# Designing a minibinder against a DUF4913 protein

The target was a DUF4913 domain-containing protein from Phytoactinopolyspora, or possibly one domain of it.

Target sequence: MLSVADRSRDLDDGPDPGPARPINWDRLSASEAEREWLVLNKWVDWLRSTYNLTDFVVPPYWHRHPALVWELSALHLYWLDAYSGCARDPLNWHREFADSRARLREWVASSGEMSSITWPGESGANTRHDADFVLFVADDVNRRRAAETARHDDGRNPR

The binder was a 65-residue minibinder with two helices.

Starting sequence: MFFFFFDDNSFDDDDDKDILRYYEEKAARFLASLKSSGDDDDDDDEDALLLVAFLEFVARFAERQ

A model of the two together, with the target as the first chain:
């Protein structure tokens, strides 16, 4: 069921066989954001494992850093597109991925978050970021749902 | 269809059931890690709360599917 407060965006997201649309994380509804977070995190786990990325490129708590989120989201959408196009498109994606890795590494290094990504001070540190991700998503979804409710009340336009 | 479009896309699994399964497995791995590190008294209550939050989140996602 479409939310009454949802923009025409959901309608604009109808079946379009063209390239994937970029995700504007500031405009996602609560339910859209929930799904996009879960999809993105699963892909980032795969990316990290498949290409053996270090915490200096994709740190455990990357989801709490907007620049990393926006970059990885764009990289993921391009990856999807690269595997739905011509045979050479995945090689083009690898070229862009190299540039993305350089940007991610630079942003991580300059963020001051390096001190938090290196220490397995507790035995559960590697698994704790998985639980932290779920809590972060739940909070983000709640924030978006509250904003949707506030817009509905401000609109005073029930139908 | 694309050239050799098979199971390679299983890594970009957009099916909601596969998303749900992925996070059920993460919750199971988190639980196993708690049992493994196990009897660390300082973190047991926090870890239990995290696990409950994890399972509740997964259950809510499942209800929407």

The site lay on two helical stretches of the target, roughly Ser31 to Asp45 and Thr127 to Leu135. It combined hydrophobic residues, such as Leu38, Val134 and Leu135, with the charges of Glu34, Arg35, Asp45 and Asp130.

All structures and binding outcomes described here were computed, not measured. Each variant was compared with its parent, the best design up to that point. Mutations always refer to the binder.

## Ser33→Ala/Leu50→Met

Ser33→Ala/Leu50→Met was predicted to be neutral. In the first helix, alanine still touched the target's Thr127 but lacked the hydroxyl with which serine had hydrogen-bonded to it. In the second, methionine kept leucine's packing against the target's Ala131 and Leu135 and also reached Asp132. Either both changes mattered little or they offset each other. The starting design remained the parent.

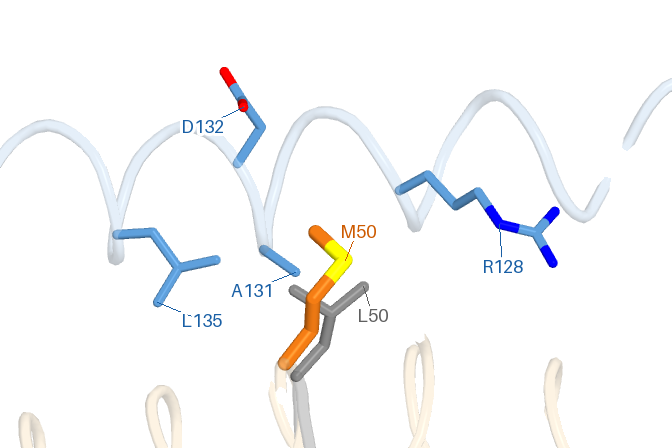
Leu50→Met near the target's Arg128, Ala131, Asp132 and Leu135, with the old side chain gray, the new one orange and target residues blue. In every panel, a dashed line is a polar contact in that particular model; the text follows the consensus of the predictions, so the two can differ.

## Glu46→Arg/Phe57→Met

Predicted affinity held steady with Glu46→Arg/Phe57→Met, so neither mutation was kept. Reversing the charge at position 46 removed a salt bridge to the target's Arg128. Nearby in the second helix, Met57 retained the phenylalanine's contacts with the target's Leu38, Val134 and Val137, but not Glu34 or Ala138. The binder shifted and its Arg60 paired with the target's Glu34, which may have compensated for the losses.

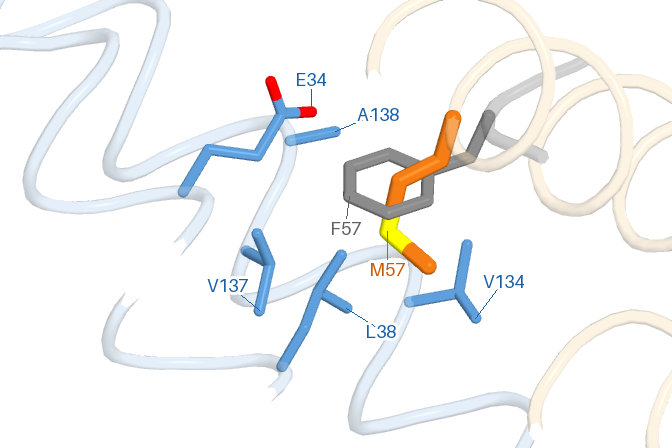
Phe57→Met beside the target's Glu34, Leu38, Val134, Val137 and Ala138.

## Phe2→Tyr

Phe2→Tyr made no appreciable difference to predicted affinity and was set aside. Position 2 sat in the binder's N-terminal loop, where neither ring held a steady contact with the target. Although the pose moved, the added hydroxyl found no lasting partner.

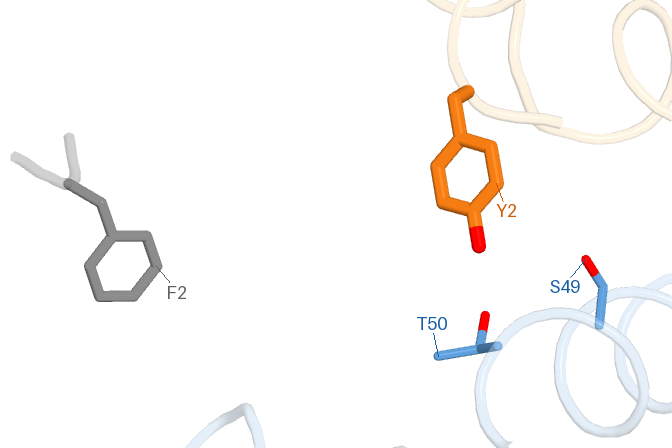
Phe2→Tyr near the target's Ser49 and Thr50, with the old binder overlaid on the new pose.

## Phe2→Leu/Asp14→Glu

The pair Phe2→Leu/Asp14→Glu was predicted to be neutral, and the parent stayed. Residue 2 remained unengaged. In the first helix, Asp14 had made a backbone hydrogen bond with the target's Arg35, whereas the longer glutamate had no stable contact. That bond therefore seemed dispensable.

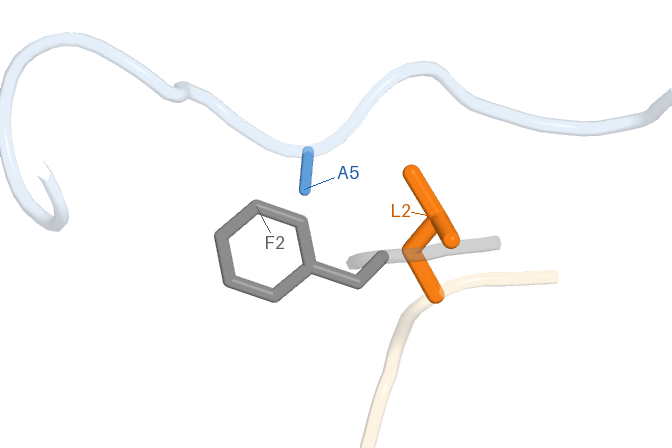
Phe2→Leu near the target's Ala5, with the old binder overlaid on the new pose.

## Lys26→Arg

With Lys26→Arg, predicted affinity fell sharply, and the variant was discarded. From the first helix, Lys26 had formed salt bridges with the target's Asp45 and Asp130, linking both stretches of the site. The arginine variant could not be placed reliably on the target, so its contacts were unknown. Since arginine is also positive, charge alone appeared insufficient. Lysine's compact ammonium group may have fitted between the carboxylates better than a broad, flat guanidinium.

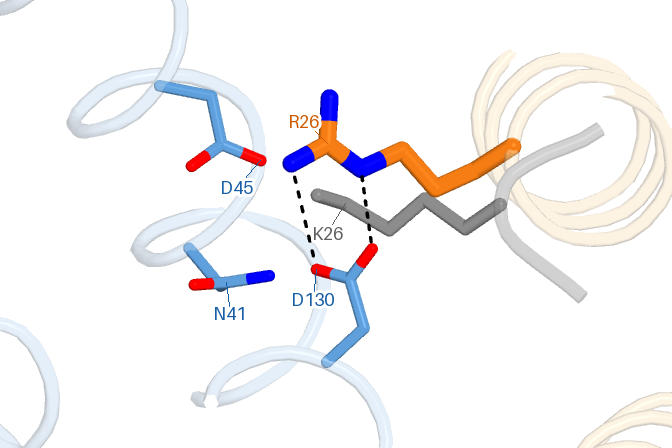
Lys26→Arg with the target's Asn41, Asp45 and Asp130.

## Leu50→Val/Phe57→Met

Predicted affinity rose with Leu50→Val/Phe57→Met, and this variant became the parent. The shorter Val50 still rested against the target's Ala131 and Leu135, while the flexible Met57 covered just Leu38 and Val134 of the patch that phenylalanine had touched.

As the pose shifted, the binder's Arg60 again paired with the target's Glu34, and its Tyr23 gained a hydrogen bond to the backbone of the target's Lys42. Some contacts were lost, including the hydrogen bond from the binder's Ser33 to the target's Thr127. Slimmer side chains may have let the helices settle more favorably. However, Met57 and the Arg60 salt bridge had already appeared in a neutral variant, and Val50 was not tested alone, so the gain belonged to the pair.

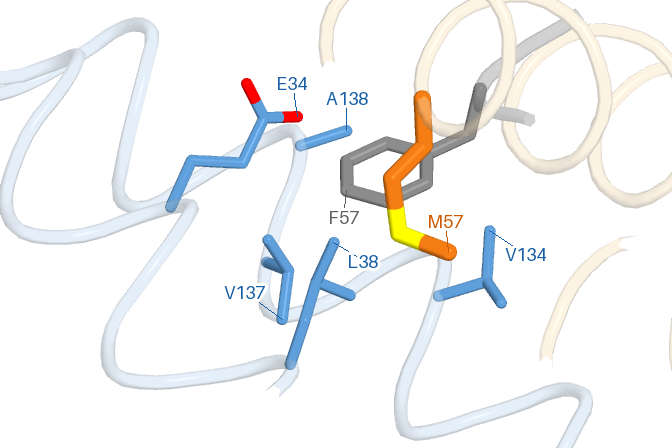
Phe57→Met against the target's Glu34, Leu38, Val134, Val137 and Ala138.

## Asp44→Val

Asp44→Val left predicted affinity about where it was and was not retained. The pose shifted, but this position at the start of the second helix had no steady target contact before or after. Exchanging a charge for a hydrophobic group apparently mattered little there.

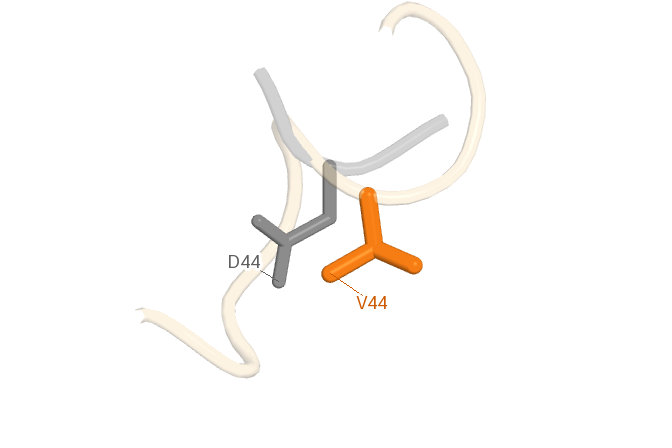
Asp44→Val, with no target residue close enough to draw.

## Phe2→Val/Phe6→His

The prediction for Phe2→Val/Phe6→His was neutral, leaving the parent in place. Neither N-terminal phenylalanine had engaged the target consistently. The smaller valine and more polar histidine did not either, despite a change in pose.

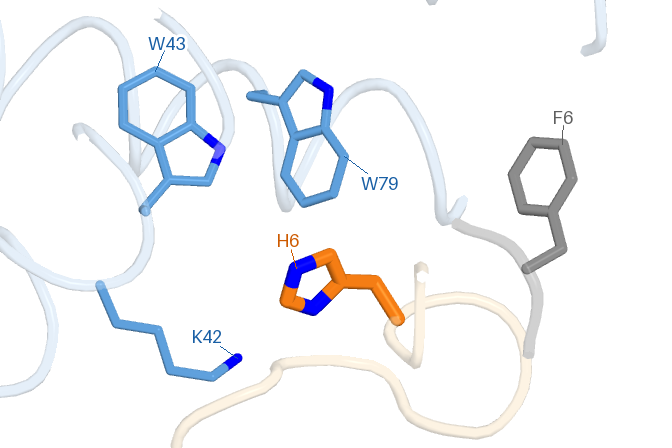
Phe6→His near the target's Lys42, Trp43 and Trp79, with the old binder overlaid on the new pose.

## Phe2→Asn

Predicted affinity was essentially unchanged by Phe2→Asn, which was also dropped. The binder moved, but the amide found no stable partner on the target. Aromatic, aliphatic and polar residues had now all been tolerated here, as expected for a position outside the interface.

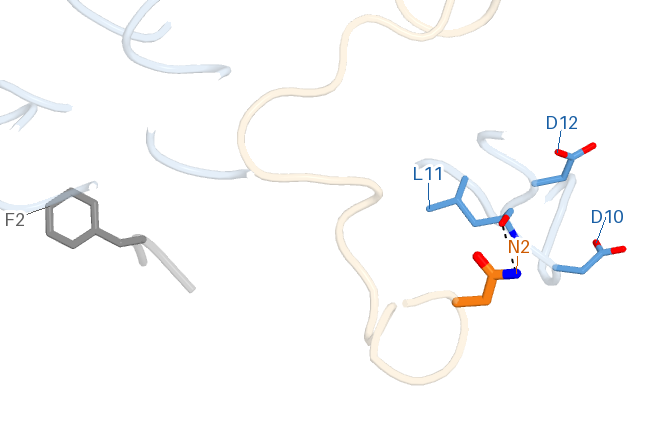
Phe2→Asn near the target's Asp10, Leu11 and Asp12, with the old binder overlaid on the new pose.

## Phe5→Tyr

Phe5→Tyr was predicted to be neutral and was not carried forward. The pose changed, yet this loop residue made no persistent target contact with or without the hydroxyl.

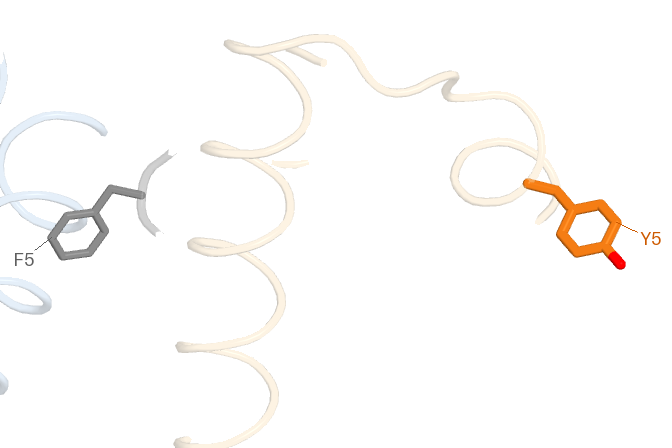
Phe5→Tyr, with the old binder overlaid on the new pose and no target residue close enough to draw.

## Gln65→Leu

Gln65→Leu was predicted to be beneficial and joined Val50 and Met57 in the new parent. Neither glutamine nor leucine at this C-terminal position touched the target steadily. The neighboring binder residue, Arg64, did begin to pack against the target's Arg35, although that also brought like charges together. Leucine favors helical structure and might have steadied the end of the second helix, but the contacts did not clearly explain the gain.

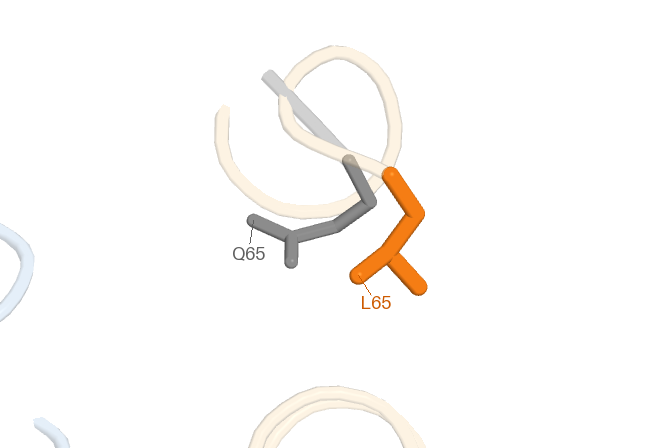
Gln65→Leu, with no target residue close enough to draw.

## Asp16→Ala/Lys26→Tyr

A large fall in predicted affinity followed Asp16→Ala/Lys26→Tyr, and the parent was kept. Both mutations removed charges from the first helix. Ala16 lost the salt bridge to the target's Arg35. Tyr26 packed against the target's Asp130 and hydrogen-bonded to its backbone, but could not replace lysine's salt bridges to Asp45 and Asp130. The pose also shifted, taking the binder's Met57 off the target's Leu38.

The earlier arginine result made position 26 a likely contributor, since both replacements were bulkier than lysine. The share due to Ala16 could not be separated.

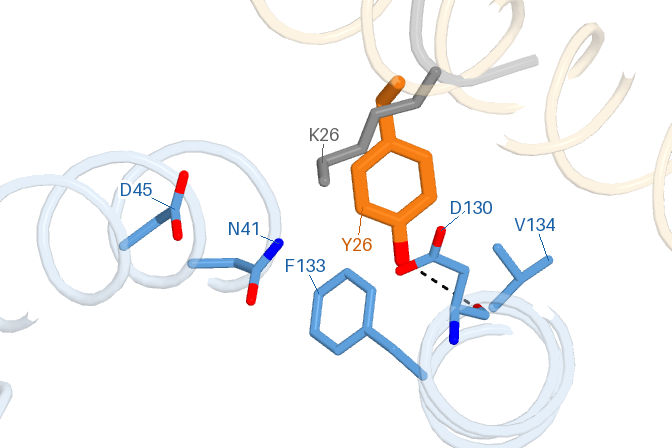
Lys26→Tyr among the target's Asn41, Asp45, Asp130, Phe133 and Val134.

## Phe30→Arg

Phe30→Arg was predicted to be deleterious and was rejected. The ring, on the first helix, had lain against the target's Thr127, whereas arginine only grazed Ala131. A new contact between the binder's Ala53 and the target's Val134 did not make up the difference. These small, uncharged target residues offered arginine no countercharge and probably suited a nonpolar face better.

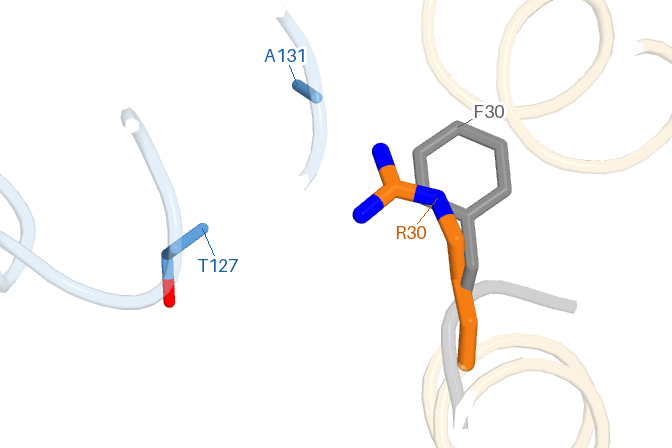
Phe30→Arg beside the target's Thr127 and Ala131.

## Phe61→Leu/Arg64→Val

Predicted affinity fell with Phe61→Leu/Arg64→Val, so the parent stood. Near the end of the second helix, Phe61 had packed against the target's Arg35 and Leu38, but the smaller leucine just brushed Leu38. Arg64 had lain against the target's Arg35 and hydrogen-bonded to Ser31, including its backbone. Valine made none of these contacts, and the pose shifted. Any relief from separating the positive charges seemed outweighed by lost packing and hydrogen bonding, though neither mutation could be blamed individually.

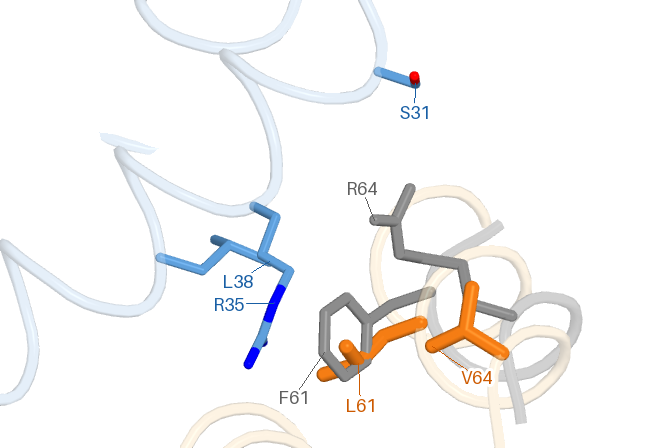
Phe61→Leu/Arg64→Val facing the target's Ser31, Arg35 and Leu38.

## Tyr22→Trp/Tyr23→Thr

Tyr22→Trp/Tyr23→Thr lowered predicted affinity and was not adopted. In the first helix, Tyr22 had packed against the target's Lys42 and Asp45 and hydrogen-bonded to Asp45. Tryptophan touched the target's Asn41 and Lys42 but lost that bond.

Tyr23 had covered the target's Leu38 while hydrogen-bonding to Asn41 and the backbones of Leu38 and Lys42. Threonine also carries a hydroxyl, but on a much shorter side chain, and it scarcely reached Leu38. The binder shifted and made new contacts elsewhere, which apparently could not replace the tyrosines' combined packing and hydrogen bonding.

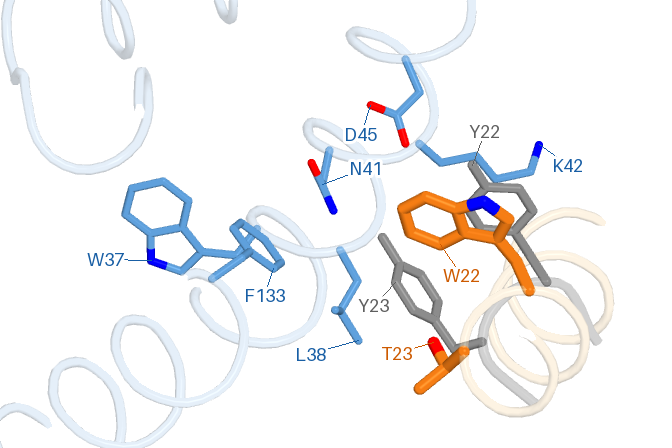
Tyr22→Trp/Tyr23→Thr near the target's Trp37, Leu38, Asn41, Lys42, Asp45 and Phe133.

## Phe3→Pro

Phe3→Pro had no notable effect on predicted affinity, and the parent was unchanged. Neither residue contacted the target steadily, and the N-terminal loop seemed to tolerate even proline's restricted backbone.

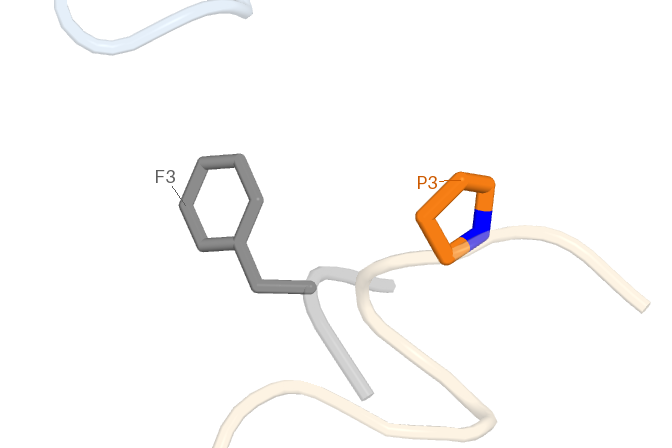
Phe3→Pro, with the old binder overlaid on the new pose and no target residue close enough to draw.

## Glu46→Arg

On its own, Glu46→Arg was predicted to be neutral and was not kept. In this parent, Glu46 had already lost its original salt bridge to the target's Arg128, so the charge reversal had no pairing to break. The pose shifted, and arginine made only a glancing contact with the target's Leu135.

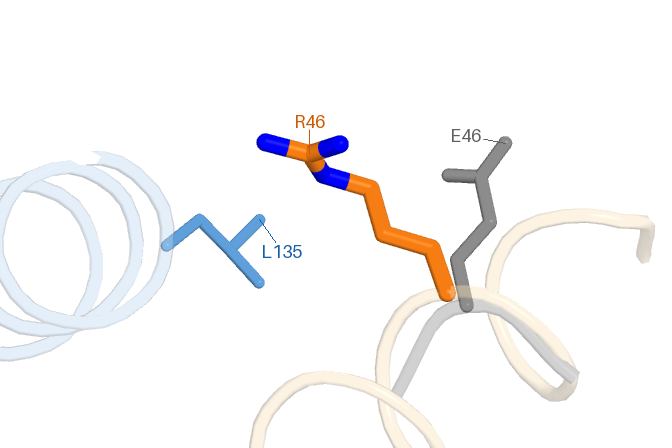
Glu46→Arg beside the target's Leu135.

## The final design

The best design carried Leu50→Val/Phe57→Met/Gln65→Leu. Its predicted affinity was far higher than that of the start, and its interface was modelled with confidence.

Final sequence: MFFFFFDDNSFDDDDDKDILRYYEEKAARFLASLKSSGDDDDDDDEDALVLVAFLEMVARFAERL

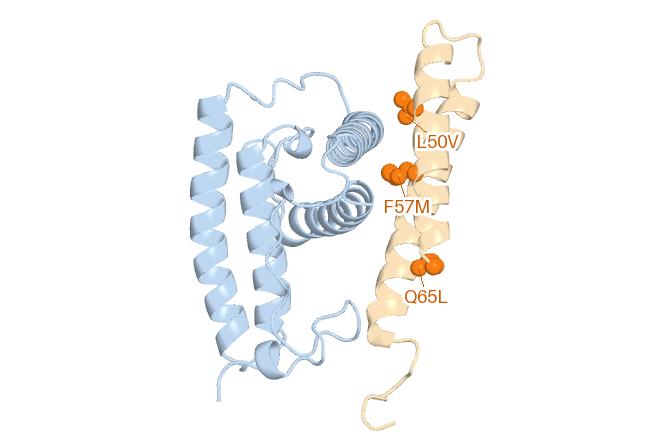
The final complex, with the target pale blue, the binder pale orange and side chains that differ from the start shown as orange spheres.

## What this target wants from a binder

On the binder's first helix, the predictions favored lysine at position 26, between the target's Asp45 and Asp130. They also favored tyrosines at 22 and 23 for packing and hydrogen bonding along the target's Leu38 to Asp45, and a nonpolar ring at 30 against its Thr127. Asp16 supplied a negative partner for the target's Arg35, though its value was never isolated.

On the second helix, the predictions favored the modestly sized hydrophobic pair Val50 and Met57, which flanked Phe54 over the target's Leu38, Ala131, Val134 and Leu135. The binder's Arg60 met the target's Glu34, while Phe61 and Arg64 covered the area around its Ser31, Arg35 and Leu38. Leucine was preferred to glutamine at 65, probably through an indirect effect.

The changes to avoid, by these predictions, were a bulkier residue at 26, arginine at 30, replacing both tyrosines, and shortening 61 and 64 together. Mutations in the N-terminal loop or at 44 and 46 offered no predicted gain.